Side chains at a nanobody interface with Arabidopsis PMI1

The target is PLASTID MOVEMENT IMPAIRED 1 (PMI1) from Arabidopsis thaliana, in a sequence that may represent a single domain of the protein. Its binding site combines beta strands and neighboring loops, with hydrophobic side chains lying beside charged ones. The binder is a nanobody of 120 residues. All structures and binding effects described here are computed rather than measured, so they may be mistaken.

Target sequence: LVRIGMQKLSCLLSVEVVAAQNLPASMNGLRLGVCVRKKETKDGAVQTMPCRVSQGSADFEETLFIKCHVYYSPANGKGSPAKFEARPFLFYLFAVDAKELEFGRHVVDLSELIQESVEKMNYEGARVRQWDMNWGLSGKAKGGELALKLGFQI

Starting nanobody: EVQLVESGGGLVQPGGSLRLSCAASGFTISSNYMIGWVRRAPGKGEELVAHISGSHNYRSYANSVSGRFTISADISKNTAYLQMNSLRVEDTAVYYCARRSVSEMSFDYWGQGTLVTVSS

Structure prediction before any mutation:
Amino acid sequence: LVRIGMQKLSCLLSVEVVAAQNLPASMNGLRLGVCVRKKETKDGAVQTMPCRVSQGSADFEETLFIKCHVYYSPANGKGSPAKFEARPFLFYLFAVDAKELEFGRHVVDLSELIQESVEKMNYEGARVRQWDMNWGLSGKAKGGELALKLGFQI
Amino acid sequence: EVQLVESGGGLVQPGGSLRLSCAASGFTISSNYMIGWVRRAPGKGEELVAHISGSHNYRSYANSVSGRFTISADISKNTAYLQMNSLRVEDTAVYYCARRSVSEMSFDYWGQGTLVTVSS
Repeated sequence: LVRIGMQKLSCLLSVEVVAAQNLPASMNGLRLGVCVRKKETKDGAVQTMPCRVSQGSADFEETLFIKCHVYYSPANGKGSPAKFEARPFLFYLFAVDAKELEFGRHVVDLSELIQESVEKMNYEGARVRQWDMNWGLSGKAKGGELALKLGFQI
Repeated sequence: EVQLVESGGGLVQPGGSLRLSCAASGFTISSNYMIGWVRRAPGKGEELVAHISGSHNYRSYANSVSGRFTISADISKNTAYLQMNSLRVEDTAVYYCARRSVSEMSFDYWGQGTLVTVSS
């Protein structure tokens, strides 16, 4: 694979896993984890330590840091902005002792976060470096939500 | 025989620093294993502090220590480290080094622990 004319940006993706909340009572006592990996491969999957559901909540309170690269074409002198190649990550909640249960999957493209941060700086003079995510869960966890805070460093 | 031996604990003032070491033997710190630090204050349950994959592509921290503690590993020395900065009284605990394979969610081998006391 050749990326002629592109430059490599080394990034540290931060994923603050806050909690899975509003879970049905039937889930109390389960041990849950949150997995993050590149969407295109199963390599480099990372996950939280297990967290037991109590009173409808699994309070992870854990921040994951994942090294990765994003390729981009630099901005040119005629007003064309930098263009970042897609870097999608897959996120999902899982039950440690019942891995057959599925609670939904979510995709975040790091290139889009980077692009938004660049655009916000250019338009408003402010940097956006944190994105609060609150994703609805499905399956046995329907009605619940997964709270995350995403960020990156260069 | 798998063994994990912690060292580096002690008494330190609030705001101070300590570096804990975890010397592993009986296995190699590698991409197949994660090394973690877990702490237990008297009368309290276990709290994950940090863990790291042997490949160093992945690190995690409890939010209570994020930005203050840094986990690392030196594969050539088969040793993991926890650099603890800006220590607070609530960081007082026995700190355990533990191993987990990447295919398992639970730690399978634990060290004996090293006491960290943060007091003025």

In the starting model, CDR2 and the framework just after it run along a target strand. Binder Asn57, Arg59, Tyr61 and Asn63 form backbone hydrogen bonds with target Lys67, Phe65, Thr63 and Glu61, respectively. Binder Leu48, His51 and Phe107 gather around target Met49, while Met105 in CDR3 covers a mostly hydrophobic patch that includes target Phe94 and Val96. Every mutation is in the binder. Each mutant is built on, and compared with, the running best, which at first is the starting nanobody.

1. Tyr58His + Met105Phe leaves predicted affinity about the same. His58 keeps the tyrosine's contact with target Val46, adds Gly44, Ile66 and Lys67, and hydrogen bonds to the Gly44 backbone. Phe105 covers much the same patch as methionine but loses target Met49. Gains and losses may offset one another, and the start remains the running best.

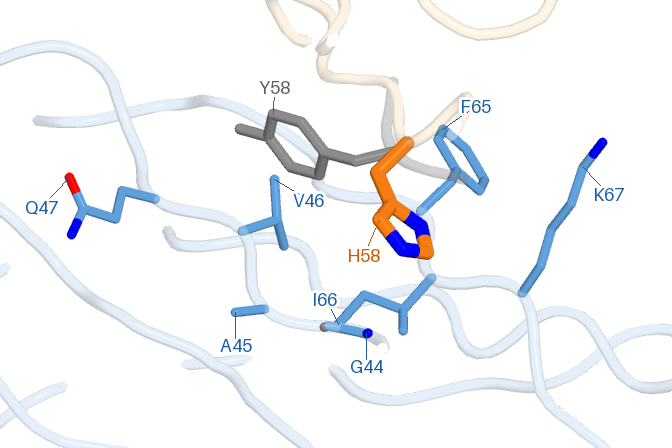
Tyr58His is shown near target Gly44, Val46, Ile66 and Lys67, with the old side chain in gray, the new one in orange and target residues in blue. These views use one predicted model apiece and draw its polar contacts as dashes; the text follows the consensus of the predictions, so the two can differ.

2. Arg59Lys + Ser106Tyr + Phe107Tyr comes out behind in the prediction. Beforehand, binder Arg59 pairs with the target strand, Ser106 only grazes target Arg31, and Phe107 rests against target Met49. The mutant cannot be placed reliably, so its contacts are unknown. Added bulk in CDR3 could be the problem, but no single mutation can be blamed, and none is kept.

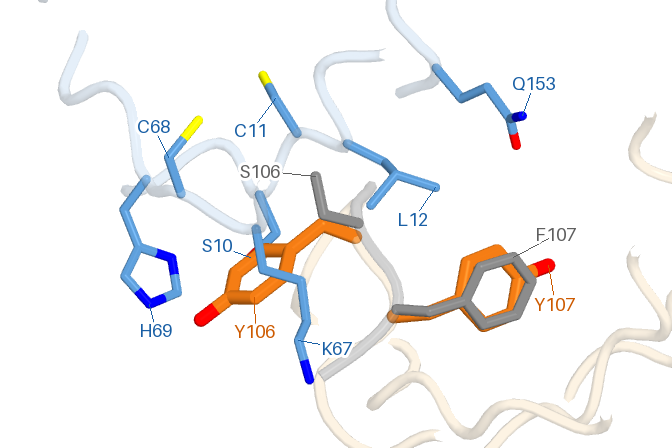
Ser106Tyr + Phe107Tyr is drawn with target Leu12, Lys67 and His69, the old binder superimposed on the new pose.

3. With Tyr58Ile + Arg59Ser + Arg100Asn, the prediction is essentially unchanged. Ile58 still meets target Val46, and Asn100, like the arginine, hardly reaches the target. Ser59 preserves the backbone bond to target Phe65 while removing a positive charge near target Lys67. That should ease repulsion, but binder Met105 also loses target Gln47 and Pro50, perhaps cancelling the benefit. These mutations are set aside.

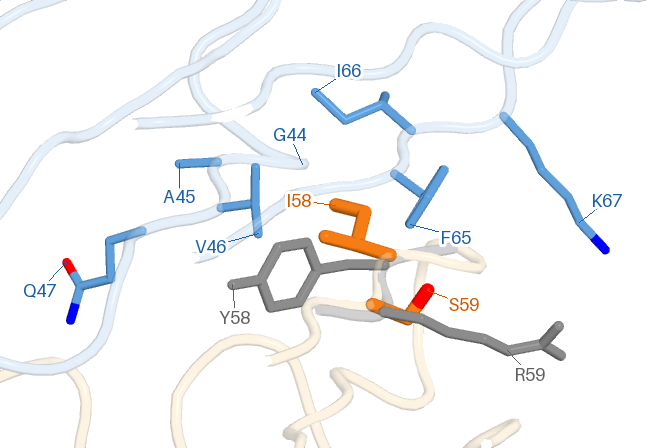
Tyr58Ile + Arg59Ser appears beside target Gly44, Val46, Phe65 and Lys67.

4. Arg59Thr + Arg100Tyr + Met105Tyr is computed to be favorable. Thr59 keeps the strand pairing without placing a like charge by target Lys67. Tyr100 lies against target Met49 and Pro50, where arginine made only glancing contact with this loop. Tyr105 gives up the loop, retains target Phe94 and Val96, reaches Lys99, and hydrogen bonds through its backbone to target Arg31. The aromatic rings plausibly cover this nonpolar surface better, although the credit cannot be divided. All three mutations enter the running best.

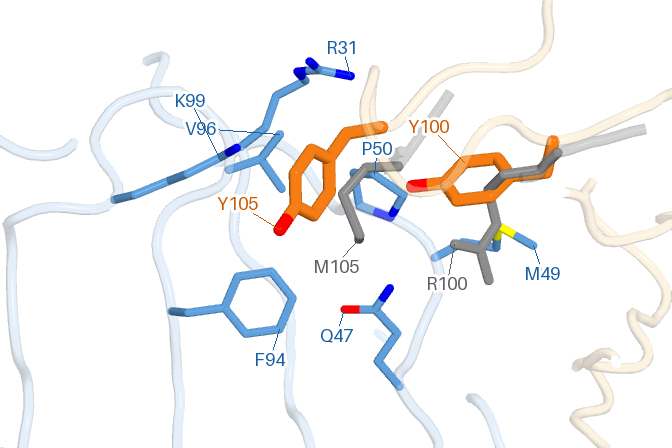
Arg100Tyr + Met105Tyr is shown with target Arg31, Met49, Pro50, Phe94, Val96 and Lys99.

5. For His56Trp, predicted affinity is much higher. Histidine and tryptophan both merely brush target Lys67. Elsewhere, binder Tyr58 trades target Gly44 for Leu64, binder Asn63 gains a hydrogen bond to target Glu61, and binder His51 loses one to target Glu62. These contacts do not explain so large a gain; an effect on the shape of CDR2 is one possibility. Trp56 is carried forward.

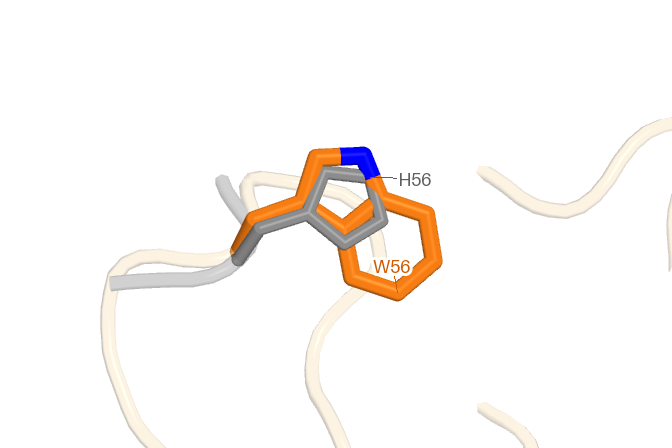
His56Trp is shown with no target residue near enough to be drawn.

6. His51Lys comes out level in the prediction. Lysine keeps the contact with target Met49 and adds a salt bridge to Glu62 and a hydrogen bond to the Gln47 backbone. Among other shifts, binder Tyr100 loses target Pro50, and binder Asn63 loses its regained bond to target Glu61. The new interactions may only just repay the cost of stripping water from a flexible, charged side chain. His51 stays for this running best.

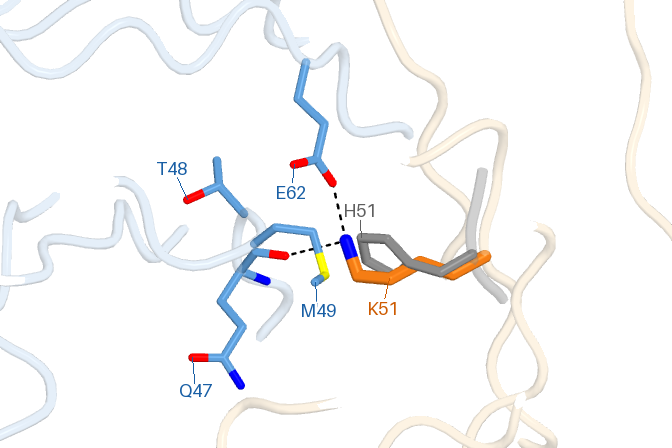
His51Lys is drawn among target Gln47, Thr48, Met49 and Glu62.

7. His51Asn falls far behind in the prediction. Histidine sits against target Met49, whereas the mutant has no dependable binding geometry to inspect. Asparagine is smaller and polar, so it may lose that packing while offering no charge to pair with target Glu62. It is dropped.

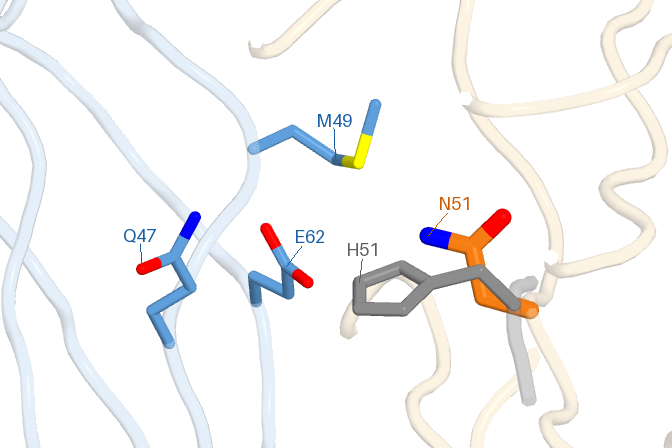
His51Asn appears with target Gln47, Met49 and Glu62.

8. Tyr100Trp is computed to be strongly unfavorable. Tyrosine fits against target Met49 and Pro50, but with tryptophan the placement of the binder becomes uncertain. Since designs with arginine or asparagine here keep their interface, the broad, rigid indole may simply not fit. The running best retains Tyr100.

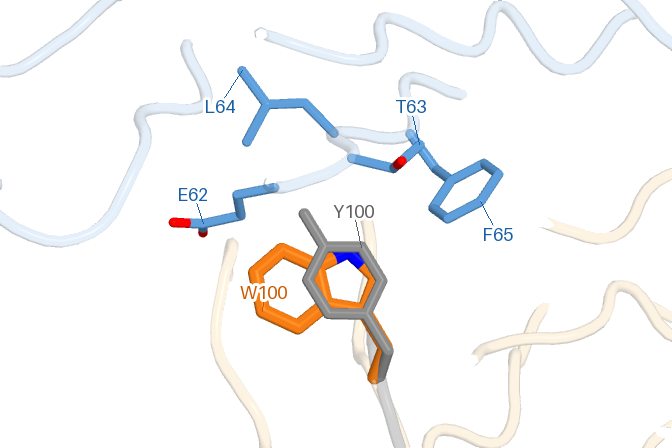
Tyr100Trp is shown with target Glu62, Thr63, Leu64 and Phe65, the old binder overlaid on the new pose.

9. His51Arg comes out ahead in the prediction. Arginine preserves the contact with target Met49, forms a salt bridge with Glu62 and hydrogen bonds to the Gln47 backbone. Binder Leu48 and Ser60 gain contact with target Glu62 and Leu64, respectively, though CDR3 loses its Pro50 contact and its bond to Arg31 on the target. Lysine reaches the same partners without a predicted gain, so charge alone seems insufficient. Arginine's longer reach and flat guanidinium group may bridge them with better geometry. Arg51 joins the running best.

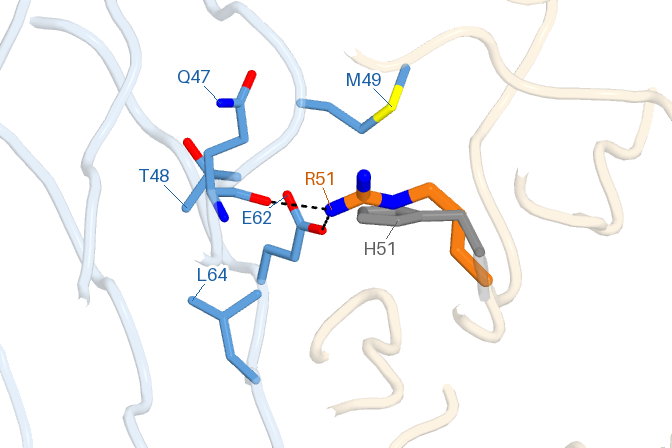
His51Arg is drawn with target Gln47, Met49, Glu62 and Leu64.

10. Arg51Tyr + Tyr58Trp has much lower predicted affinity. The pair removes the charge that engages target Glu62 and enlarges the ring that lies against target Val46 and Ile66. No trustworthy model of the complex emerges, and this mutant alone cannot separate the two effects. Neither mutation is kept.

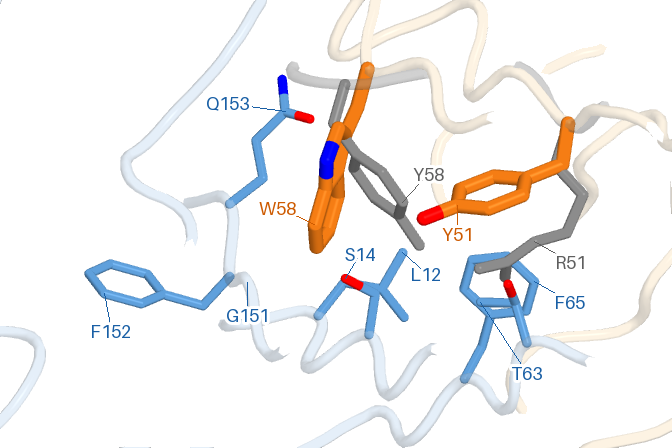
Arg51Tyr + Tyr58Trp appears with target Leu12, Thr63, Phe65 and Phe152, the old binder superimposed on the new pose.

11. Arg51Tyr by itself is also computed to be strongly unfavorable. Again the binder's position is unresolved. Tyrosine cannot reproduce the salt bridge to target Glu62, and its stiff ring may fit poorly beside target Met49. This mutation is enough to account for the previous loss, which leaves the effect of Trp58 unknown. Arg51 is retained.

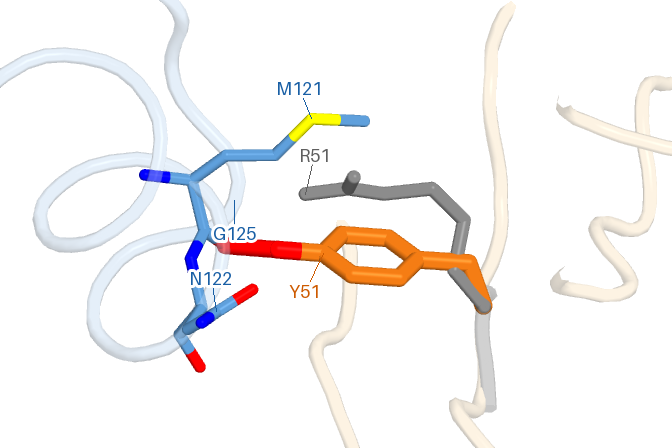
Arg51Tyr is shown with target Met121, Asn122 and Gly125, the old binder overlaid on the new pose.

12. Asn57Ser + Thr59Met + Tyr105Met makes little difference to predicted affinity. Ser57 touches target Lys67 but lacks the backbone bond, while Met59 keeps its bond to target Phe65 and adds packing there. Met105 exchanges target Lys99 for Pro50 and still covers Gln47, Phe94 and Val96. That patch appears to accept more than one large, mostly nonpolar side chain. The running best is unchanged.

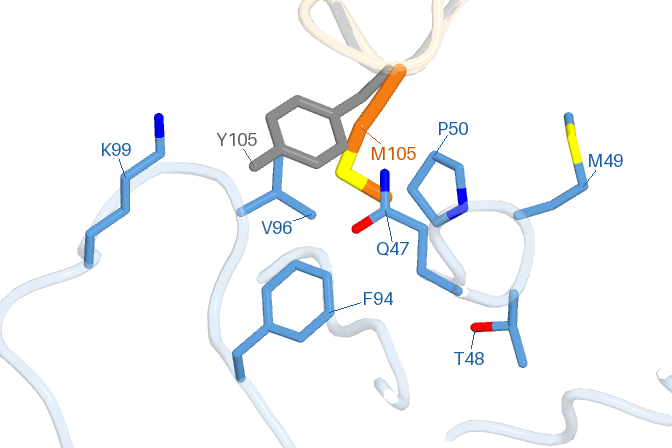
Tyr105Met is drawn beside target Gln47, Pro50, Phe94, Val96 and Lys99.

13. With Arg51Leu + Tyr58Trp + Thr59Ile, predicted affinity is far lower. Leu51 loses the bonds to target Glu62 and Gln47 and scarcely reaches Met49. Trp58 keeps target Val46 but swaps Ile66 for Gln47. Ile59 holds its backbone bond, although binder Asn57 no longer pairs with target Lys67. Losing arginine is a likely cause, given the other variants at position 51, but it is not isolated here. All three mutations are discarded.

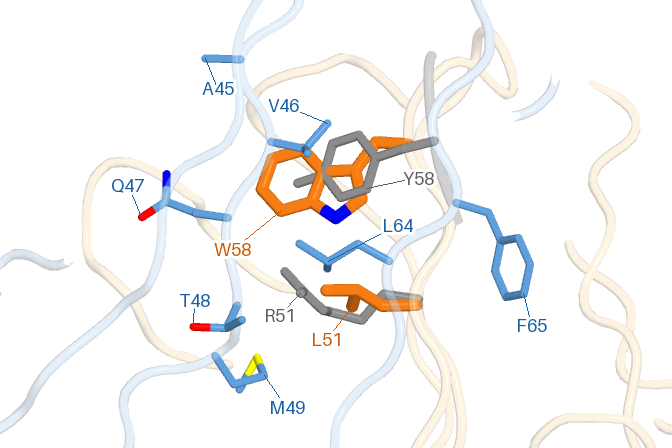
Arg51Leu + Tyr58Trp appears near target Val46, Gln47, Met49 and Leu64.

14. Asn57Trp is computed to be roughly neutral. The backbone bond to target Lys67 survives, and the indole adds contacts with target Lys38, Asp43 and Gly44. This polar rim may offer little reward for a large hydrophobic ring, so more contact need not mean higher predicted affinity. Asn57 remains.

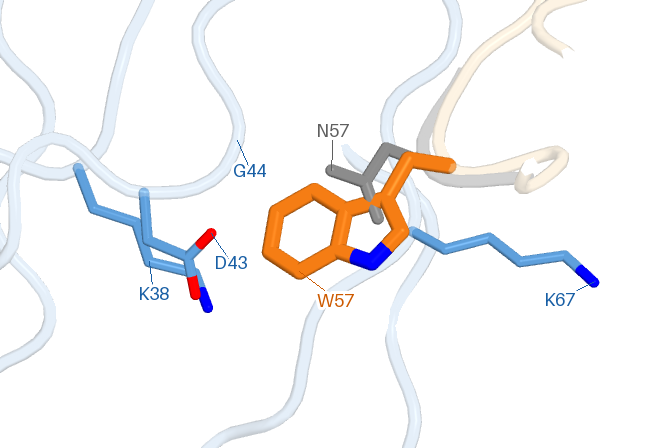
Asn57Trp is shown with target Lys38, Asp43, Gly44 and Lys67.

The overall best is mutant 9, which carries His51Arg + His56Trp + Arg59Thr + Arg100Tyr + Met105Tyr. It comes out far ahead of the start in the prediction, and its interface is modelled with confidence.

Final nanobody: EVQLVESGGGLVQPGGSLRLSCAASGFTISSNYMIGWVRRAPGKGEELVARISGSWNYTSYANSVSGRFTISADISKNTAYLQMNSLRVEDTAVYYCARYSVSEYSFDYWGQGTLVTVSS

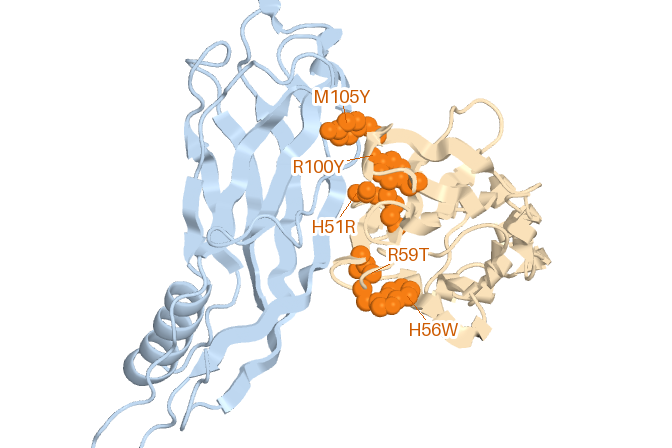
The whole final complex is shown with the target in pale blue, the binder in pale orange and the side chains that differ from the start as orange spheres.

Against this target, the predictions favor a binder that pairs its backbone with the strand from Glu61 to Lys67, using binder positions 57, 59, 61 and 63. Small polar side chains support the pairing: binder Ser60 bonds to target Glu62, and binder Asn63 to target Glu16, Glu61 and Thr63. Positions 57 and 59 tolerate varied side chains, and an uncharged one at 59 avoids a like charge near target Lys67.

At binder position 51, the predictions prefer arginine, which links target Gln47, Met49 and Glu62. They also favor hydrophobic cover, with binder Leu48, Tyr100 and Phe107 around target Met49, binder Tyr58 on target Val46 and Ile66, and a large side chain such as Tyr105 over target Phe94 and Val96. Tryptophan at 56 is strongly favored for reasons the contacts leave open. The clearest choices to avoid, according to the predictions, are asparagine or tyrosine at 51 and tryptophan at 100. Leucine at 51, tryptophan at 58 and the set of Lys59, Tyr106 and Tyr107 are suspect, but are seen only in combinations.